Nanobody recognition of a DUF2147 protein

A loop lysine, met by two aspartates and a tyrosine from the starting nanobody, is the most distinctive residue of this site on a DUF2147 domain-containing protein from Sphingomonadales. All structures here are computed, and every verdict on binding is a prediction from the modelled interface rather than a measurement.

Target sequence: MKIRLFAIAASALVLSAAAPAQPAAGLQGEWRNTKNTVHMKLAPCGKSLCGTVTWAAEQQRADARKGSGRDLIGSVLLRDLQKGSDGTWRGKVFVPDINTSASGTVTQLSGDLIRVSGCTLLGIVCKTQHWHRIK

Starting nanobody: QVQLQESGGGLVQAGGSLRLSCVASGRTSRIGNAVWFRQAPGKERKFVAAISRTKTAYAESVKGRFTISRDNAKNTVHLQMNSLKPEDTAVYYCHSKFIGDDDYYWGKGTQVTVSS

Here is the predicted structure of the unmutated complex.
């Protein structure tokens, strides 16, 4: 007669109240611009999301050095992204080849497609880019 | 392949005028939003003027002297530069997007030199 002993591990589940600033798993991952010249990783940074360049083609790296004096690889293009009540993520966008930051938005259009938008120059000149998931 | 080409730079005396052009080459690619930047030796690129479909903007240092305009029929953006000063000496760059394209592109630049 075999008796199975079940060890019941009592895990103390600490339920914290869900903070509205928790990063959404849907945006995390690696993304490429449409032309596949820049790859960016979206990952948590403190209580928000940040986008950091993981790879870029040499022309884009040269443009960034010319504009800002910094390498594009390792640059934080998106920072302080937080989800608003309308579902749009808002934060700061850095544009290295003109060495400028502006307020910007990230809208997830599908599991594999995001739209990044930002306006500069008193809201007169806006740039919109589409990024496609790699991983 | 669509390319941007600046022209109209050169040497001019202080108080003079130059007109820069930025031409897009390619079949049907129209210039969308466009920006002029300038870069003096050893300095960062600086904003000069911008044009969108409905609006223009200028750096404070050029307001009243420079005018950005668009000729959609010729797929061209212009920068009229009047009352030029030695501090306007720089390479001027066109930085534009095209309709239906997510990316902005740089021209190769045109040298403007203003002698005193």
């Amino acid at each position: 007669m075999k008796i199975r002993l079940f060890a019941i591990a009592a895990s103390a589940l600490v339920l914290s109240a869900a903070a509205p600033a928790q990063p959404a798993a849907g945006l995390q991952g690696e993304w490429r611009n449409t032309k596949n010249t820049v790859h960016m990783k979206l990952a948590p940074c403190g209580k928000s999301l940040c986008g950091t360049v993981t790879w870029a083609a040499e022309q884009q790296r040269a443009d960034a050095r010319k504009g800002s004096g910094r390498d594009l690889i390792g640059s934080v293009l998106l920072r302080d992204l937080q989800k608003g009540s309308d579902g749009t993520w808002r934060g700061k966008v850095f544009v290295p080849d003109i060495n400028t930051s502006a307020s910007g938005t990230v809208t997830q259009l599908s599991g594999d497609l995001i739209r990044v938008s930002g306006c500069t120059l008193l809201g007169i000149v806006c740039k919109t880019q589409h990024w496609h998931r790699i991983k | 392949q669509v390319q941007l080409q600046e022209s109209g730079g050169g040497l001019v005396q202080a108080g003079g005028s130059l007109r820069l052009s930025c031409v897009a080459s390619g079949r049907t690619s129209r210039i969308g939003n466009a920006v002029w930047f300038r870069q003096a030796p050893g300095k960062e690129r600086k904003f000069v003027a911008a044009i969108s479909r409905t609006k223009t903007a200028y750096a404070e240092s050029v307001k009243g002297r420079f005018t950005i305009s668009r000729d959609n029929a010729k797929n061209t953006v212009h920068l009229q530069m009047n009352s030029l000063k030695p501090e306007d000496t720089a390479v001027y760059y066109c930085h534009s997007k095209f309709i239906g394209d997510d990316d902005y592109y740089w021209g190769k630049g045109t040298q403007v030199t203003v002698s005193s």

Numbering is sequential along each chain and follows no antibody scheme. The target's lysine, K35, meets D101, D103 and Y105 of the binder's CDR3 loop. A hydrophobic patch on the target, comprising L121, L122, I124 and V125, faces CDR1, CDR2 and part of the framework. Each variant is made from and compared with the reference, the best design so far, which is initially the starting nanobody.

1. With A57I and D101E, predicted binding is essentially unchanged. In CDR2, isoleucine keeps alanine's contact with target I124 and also reaches L122, while the CDR3 glutamate loses the salt bridge to target K35. A gain and a loss may cancel, and neither edit is kept.

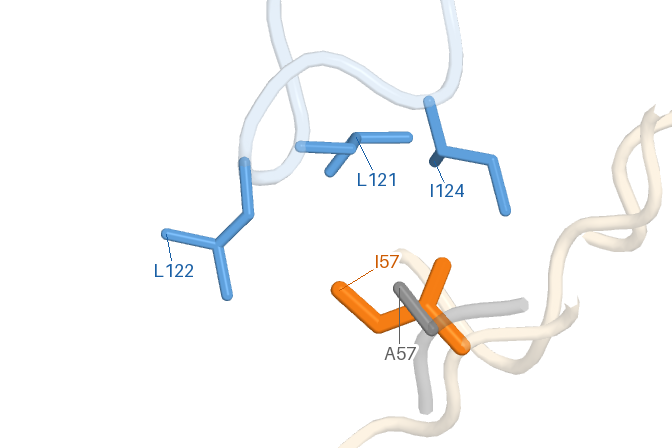
A57I is shown by target L121, L122 and I124, with the old side chain gray, the new one orange and target residues blue. The close-ups each come from a single predicted structure, whose polar contacts are dashed; some don't hold up in repeat predictions, and the text doesn't count them.

2. The variant carrying N33D and Y104E scores below the reference. Beforehand, N33 in CDR1 only grazes target V125 and C126, and Y104 in CDR3 rests against target K127. The variant has no reliably modelled pose, so its contacts cannot assign the loss to either edit.

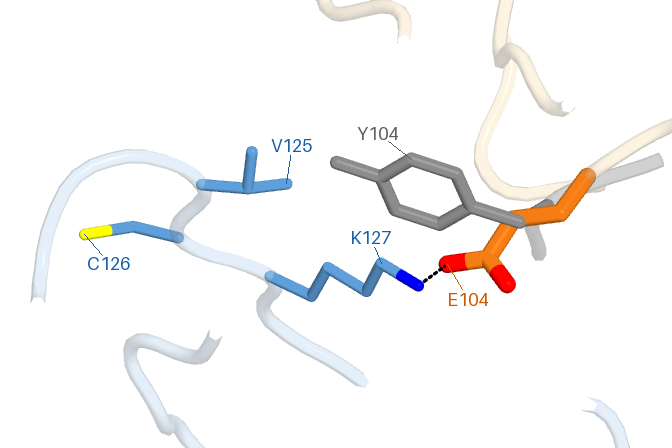
Y104E is shown beside target V125, C126 and K127.

3. Y104E alone gives a poorer predicted binder, again without a dependable pose. Glutamate might seem a natural partner for target K127, but the result suggests that laying a ring against this lysine matters more than offering it an opposite charge.

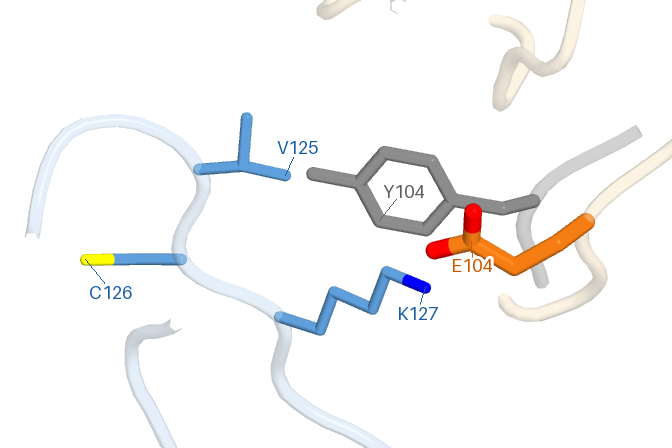
Target V125, C126 and K127 appear with the Y104E edit.

4. Predicted affinity decreases with D103N. The original aspartate packs against target K35 and forms a salt bridge with it. Asparagine is similar in size but neutral, which points to the charge as the useful feature, although the variant cannot be placed with confidence.

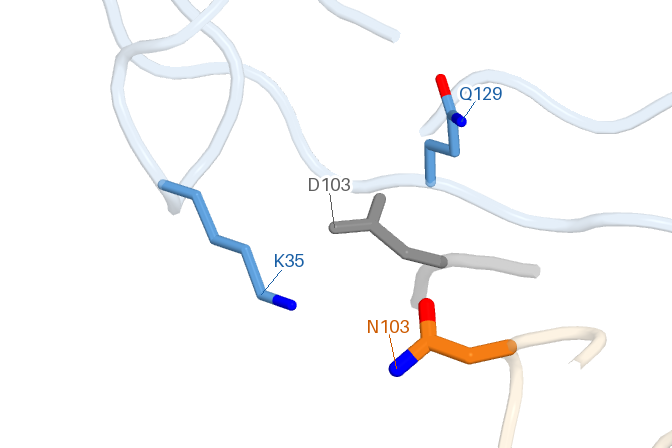
D103N is shown with target K35 and Q129.

5. A50V with Y104F scores about level with the reference and is not retained. In CDR2, A50 merely brushes target V125, whereas valine packs against I124; binder A57 meanwhile loses its own contact with that residue. Phenylalanine stays on target K127 and adds V125, consistent with the ring being the useful part of Y104.

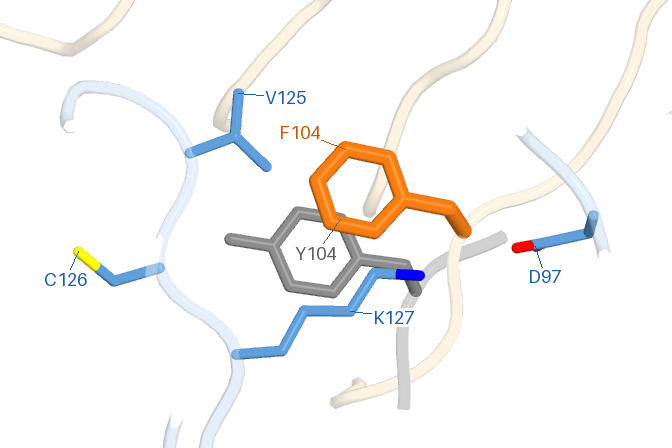
Y104F is shown among target D97, V125, C126 and K127.

6. When D101S and Y105I are combined, predicted binding is reduced. The edits remove the carboxylate that pairs with target K35 and the tyrosine that hydrogen-bonds to it. Poorer engagement of the lysine is a plausible cause, but no trustworthy pose emerges and the two effects cannot be separated.

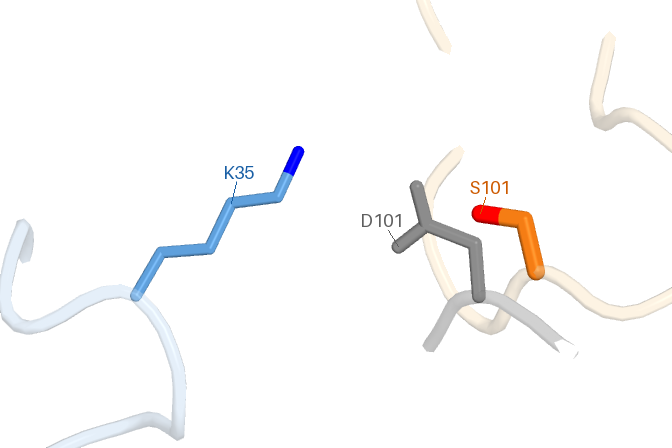
D101S is shown next to target K35.

7. A50P together with A57L yields a better predicted binder. Proline turns a marginal contact with target V125 into packing against L121, I124 and V125, and leucine extends from target I124 to L121 and L122. Fuller burial of this nonpolar patch probably explains the joint gain. Both CDR2 edits enter the reference.

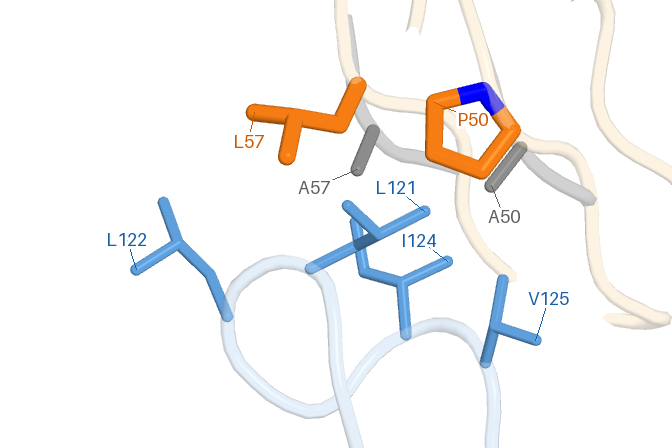
A57L and A50P are shown with target L121, L122, I124 and V125.

8. With D102E, predicted affinity increases. Like aspartate, this CDR3 glutamate lies against target Q129 and bonds to the backbone of H130, but it trades another hydrogen bond to H130 for one to T34, probably through its longer reach. Binder N33 also gains a hydrogen bond to the backbone of target I124. The edit is carried forward.

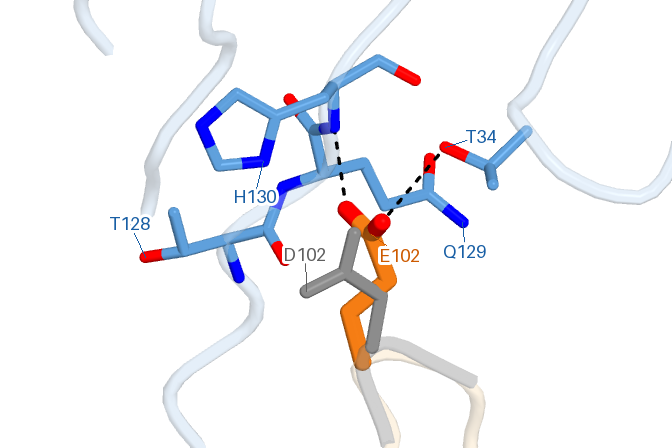
D102E is shown with target T34, T128, Q129 and H130.

9. The reversion P50A, paired with E102T, scores far below the reference. Alanine holds target I124 but gives up L121, while threonine loses T34, Q129 and H130 and only skims T128. Other contacts lapse too, including the salt bridge from binder D101 to target K35, though binder Q39 gains a bond to the backbone of target K66. Either edit could contribute to the decline.

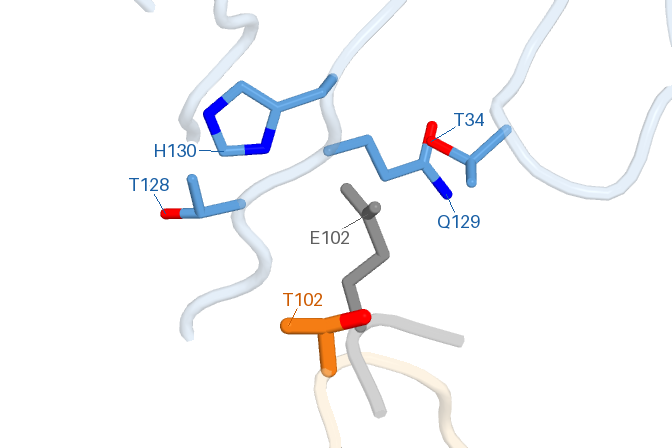
Target T34, T128, Q129 and H130 are drawn around E102T.

10. N33E with D101S makes a much poorer predicted binder. Position 33 loses its hydrogen bond to the backbone of target I124, and serine offers no lasting contact in place of the salt bridge to target K35. Binder V35 also leaves target V125, and binder Y104 loses a bond to the backbone of target C126.

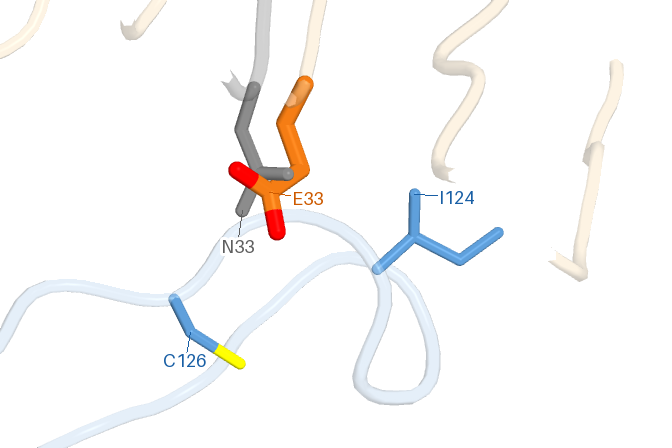
N33E is shown beside target I124 and C126.

11. With N33E alone, predicted binding is again greatly reduced, so the preceding loss does not require D101S. The glutamate scarcely reaches target C126, and the hydrogen bonds to the I124 and C126 backbone both disappear. A longer, charged side chain appears to fit badly beside this target strand.

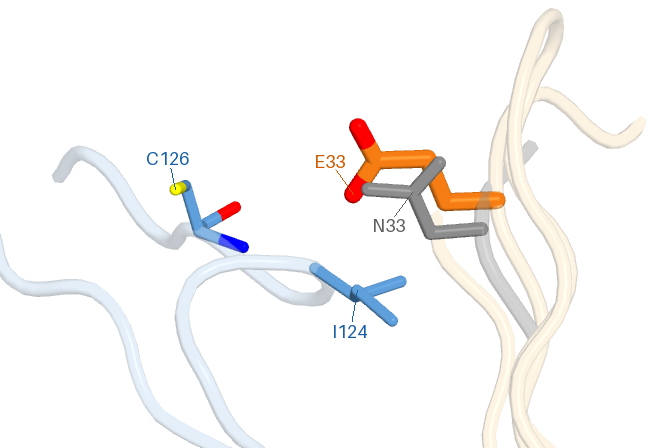
Target I124 and C126 appear with the N33E edit.

12. For H95N combined with E102H, predicted affinity decreases sharply. H95 in CDR3 has only glancing contact with target D97 and I98, whereas E102 engages target T34, Q129 and H130. That makes position 102 the more obvious suspect, but the edits are not isolated and the variant's pose is uncertain.

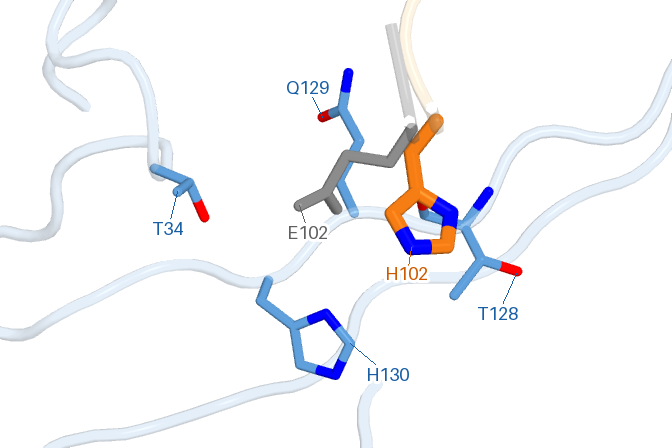
E102H is shown with target T34, T128, Q129 and H130.

13. A34S and V35I, both in CDR1, together score above the reference. Position 34 has no stable target contact before or after, while isoleucine adds target L121 to valine's contact with V125. Added nonpolar packing may be responsible, though an indirect effect of serine is possible. The gain comes despite binder N33 losing its bond to the backbone of target I124, and both edits are kept.

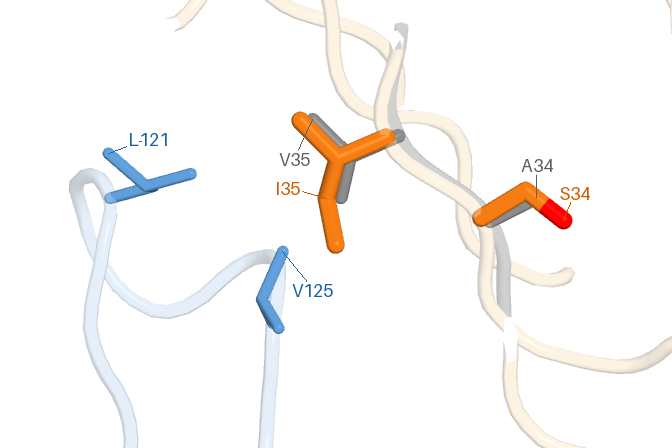
V35I and A34S are shown with target L121 and V125.

14. G32A with S52N leaves predicted binding about unchanged. Position 32 in CDR1 makes no persistent contact either way. In CDR2, asparagine preserves serine's packing on target I124 and adds a hydrogen bond to its backbone, but binder I35 loses target L121. These changes may offset each other, and the reference stands.

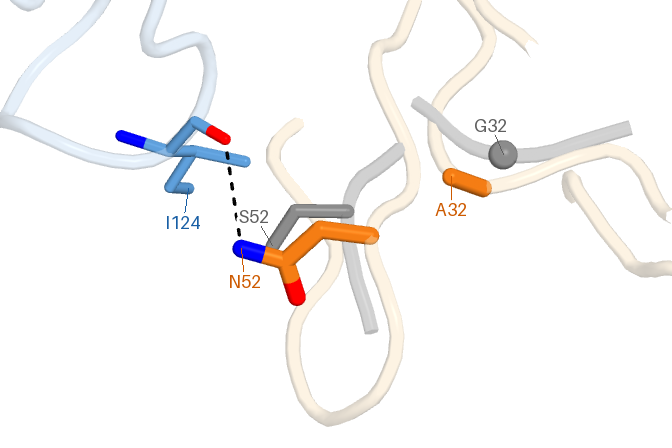
S52N and G32A are shown with target I124.

15. N33G is a poorer predicted binder than the reference. Asparagine now touches target C126 only lightly, and glycine makes no steady contact; elsewhere, framework W106 stops packing against target D97. The local contacts explain little, but glycine may make CDR1 too flexible.

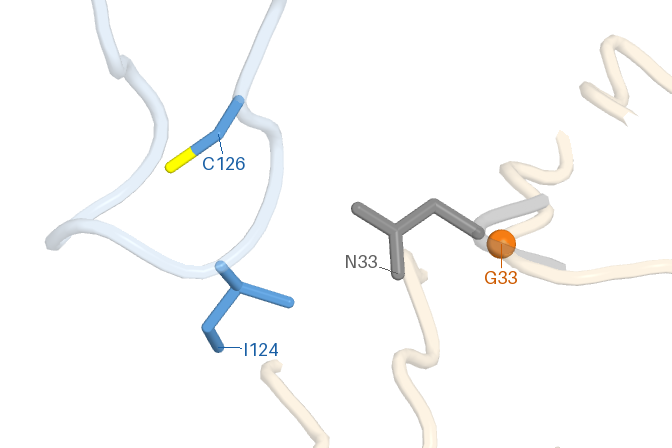
N33G is shown near target I124 and C126.

16. With L57T and Y105H, predicted binding is strongly reduced. The smaller, more polar threonine keeps target I124 but loses L122, and histidine fails to replace tyrosine's hydrogen bond to target K35. Binder E102 also loses its bond to target T34, and binder W106 its packing on target D97. Neither edit can be singled out.

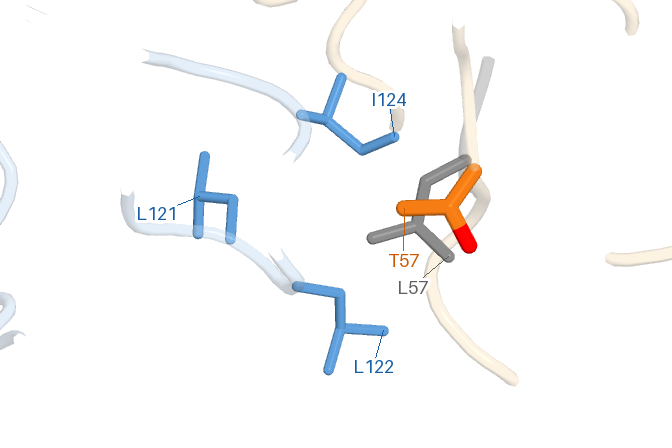
L57T is shown with target L121, L122 and I124.

The best design overall is variant 13, which carries A34S, V35I, A50P, A57L and D102E. It is a far better predicted binder than the starting nanobody, and its interface is modelled with moderate confidence.

Final nanobody: QVQLQESGGGLVQAGGSLRLSCVASGRTSRIGNSIWFRQAPGKERKFVAPISRTKTLYAESVKGRFTISRDNAKNTVHLQMNSLKPEDTAVYYCHSKFIGDEDYYWGKGTQVTVSS

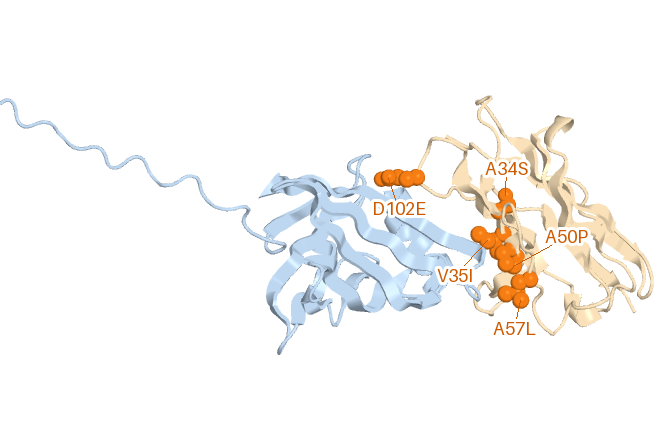
The final complex is shown with the target pale blue, the binder pale orange and side chains that differ from the start as orange spheres.

Against the target's hydrophobic patch, the predictions favor nonpolar side chains with more bulk than the originals: binder I35, P50 and L57, each adopted as part of a paired edit. In CDR3 they favor D101, D103 and Y105 around target K35, with the clearest evidence for a negative charge at 103. They also favor glutamate at 102, reaching target T34 and H130, and an aromatic ring at 104 against target K127. Framework F37, F47 and W106 add aromatic packing, though these positions are untested.

The predictions disfavor neutralizing binder D103, putting glutamate at 104, and replacing N33 with glutamate or glycine. On the weaker evidence of paired edits, they also argue against threonine or histidine at 102, threonine at 57, and giving up Y105.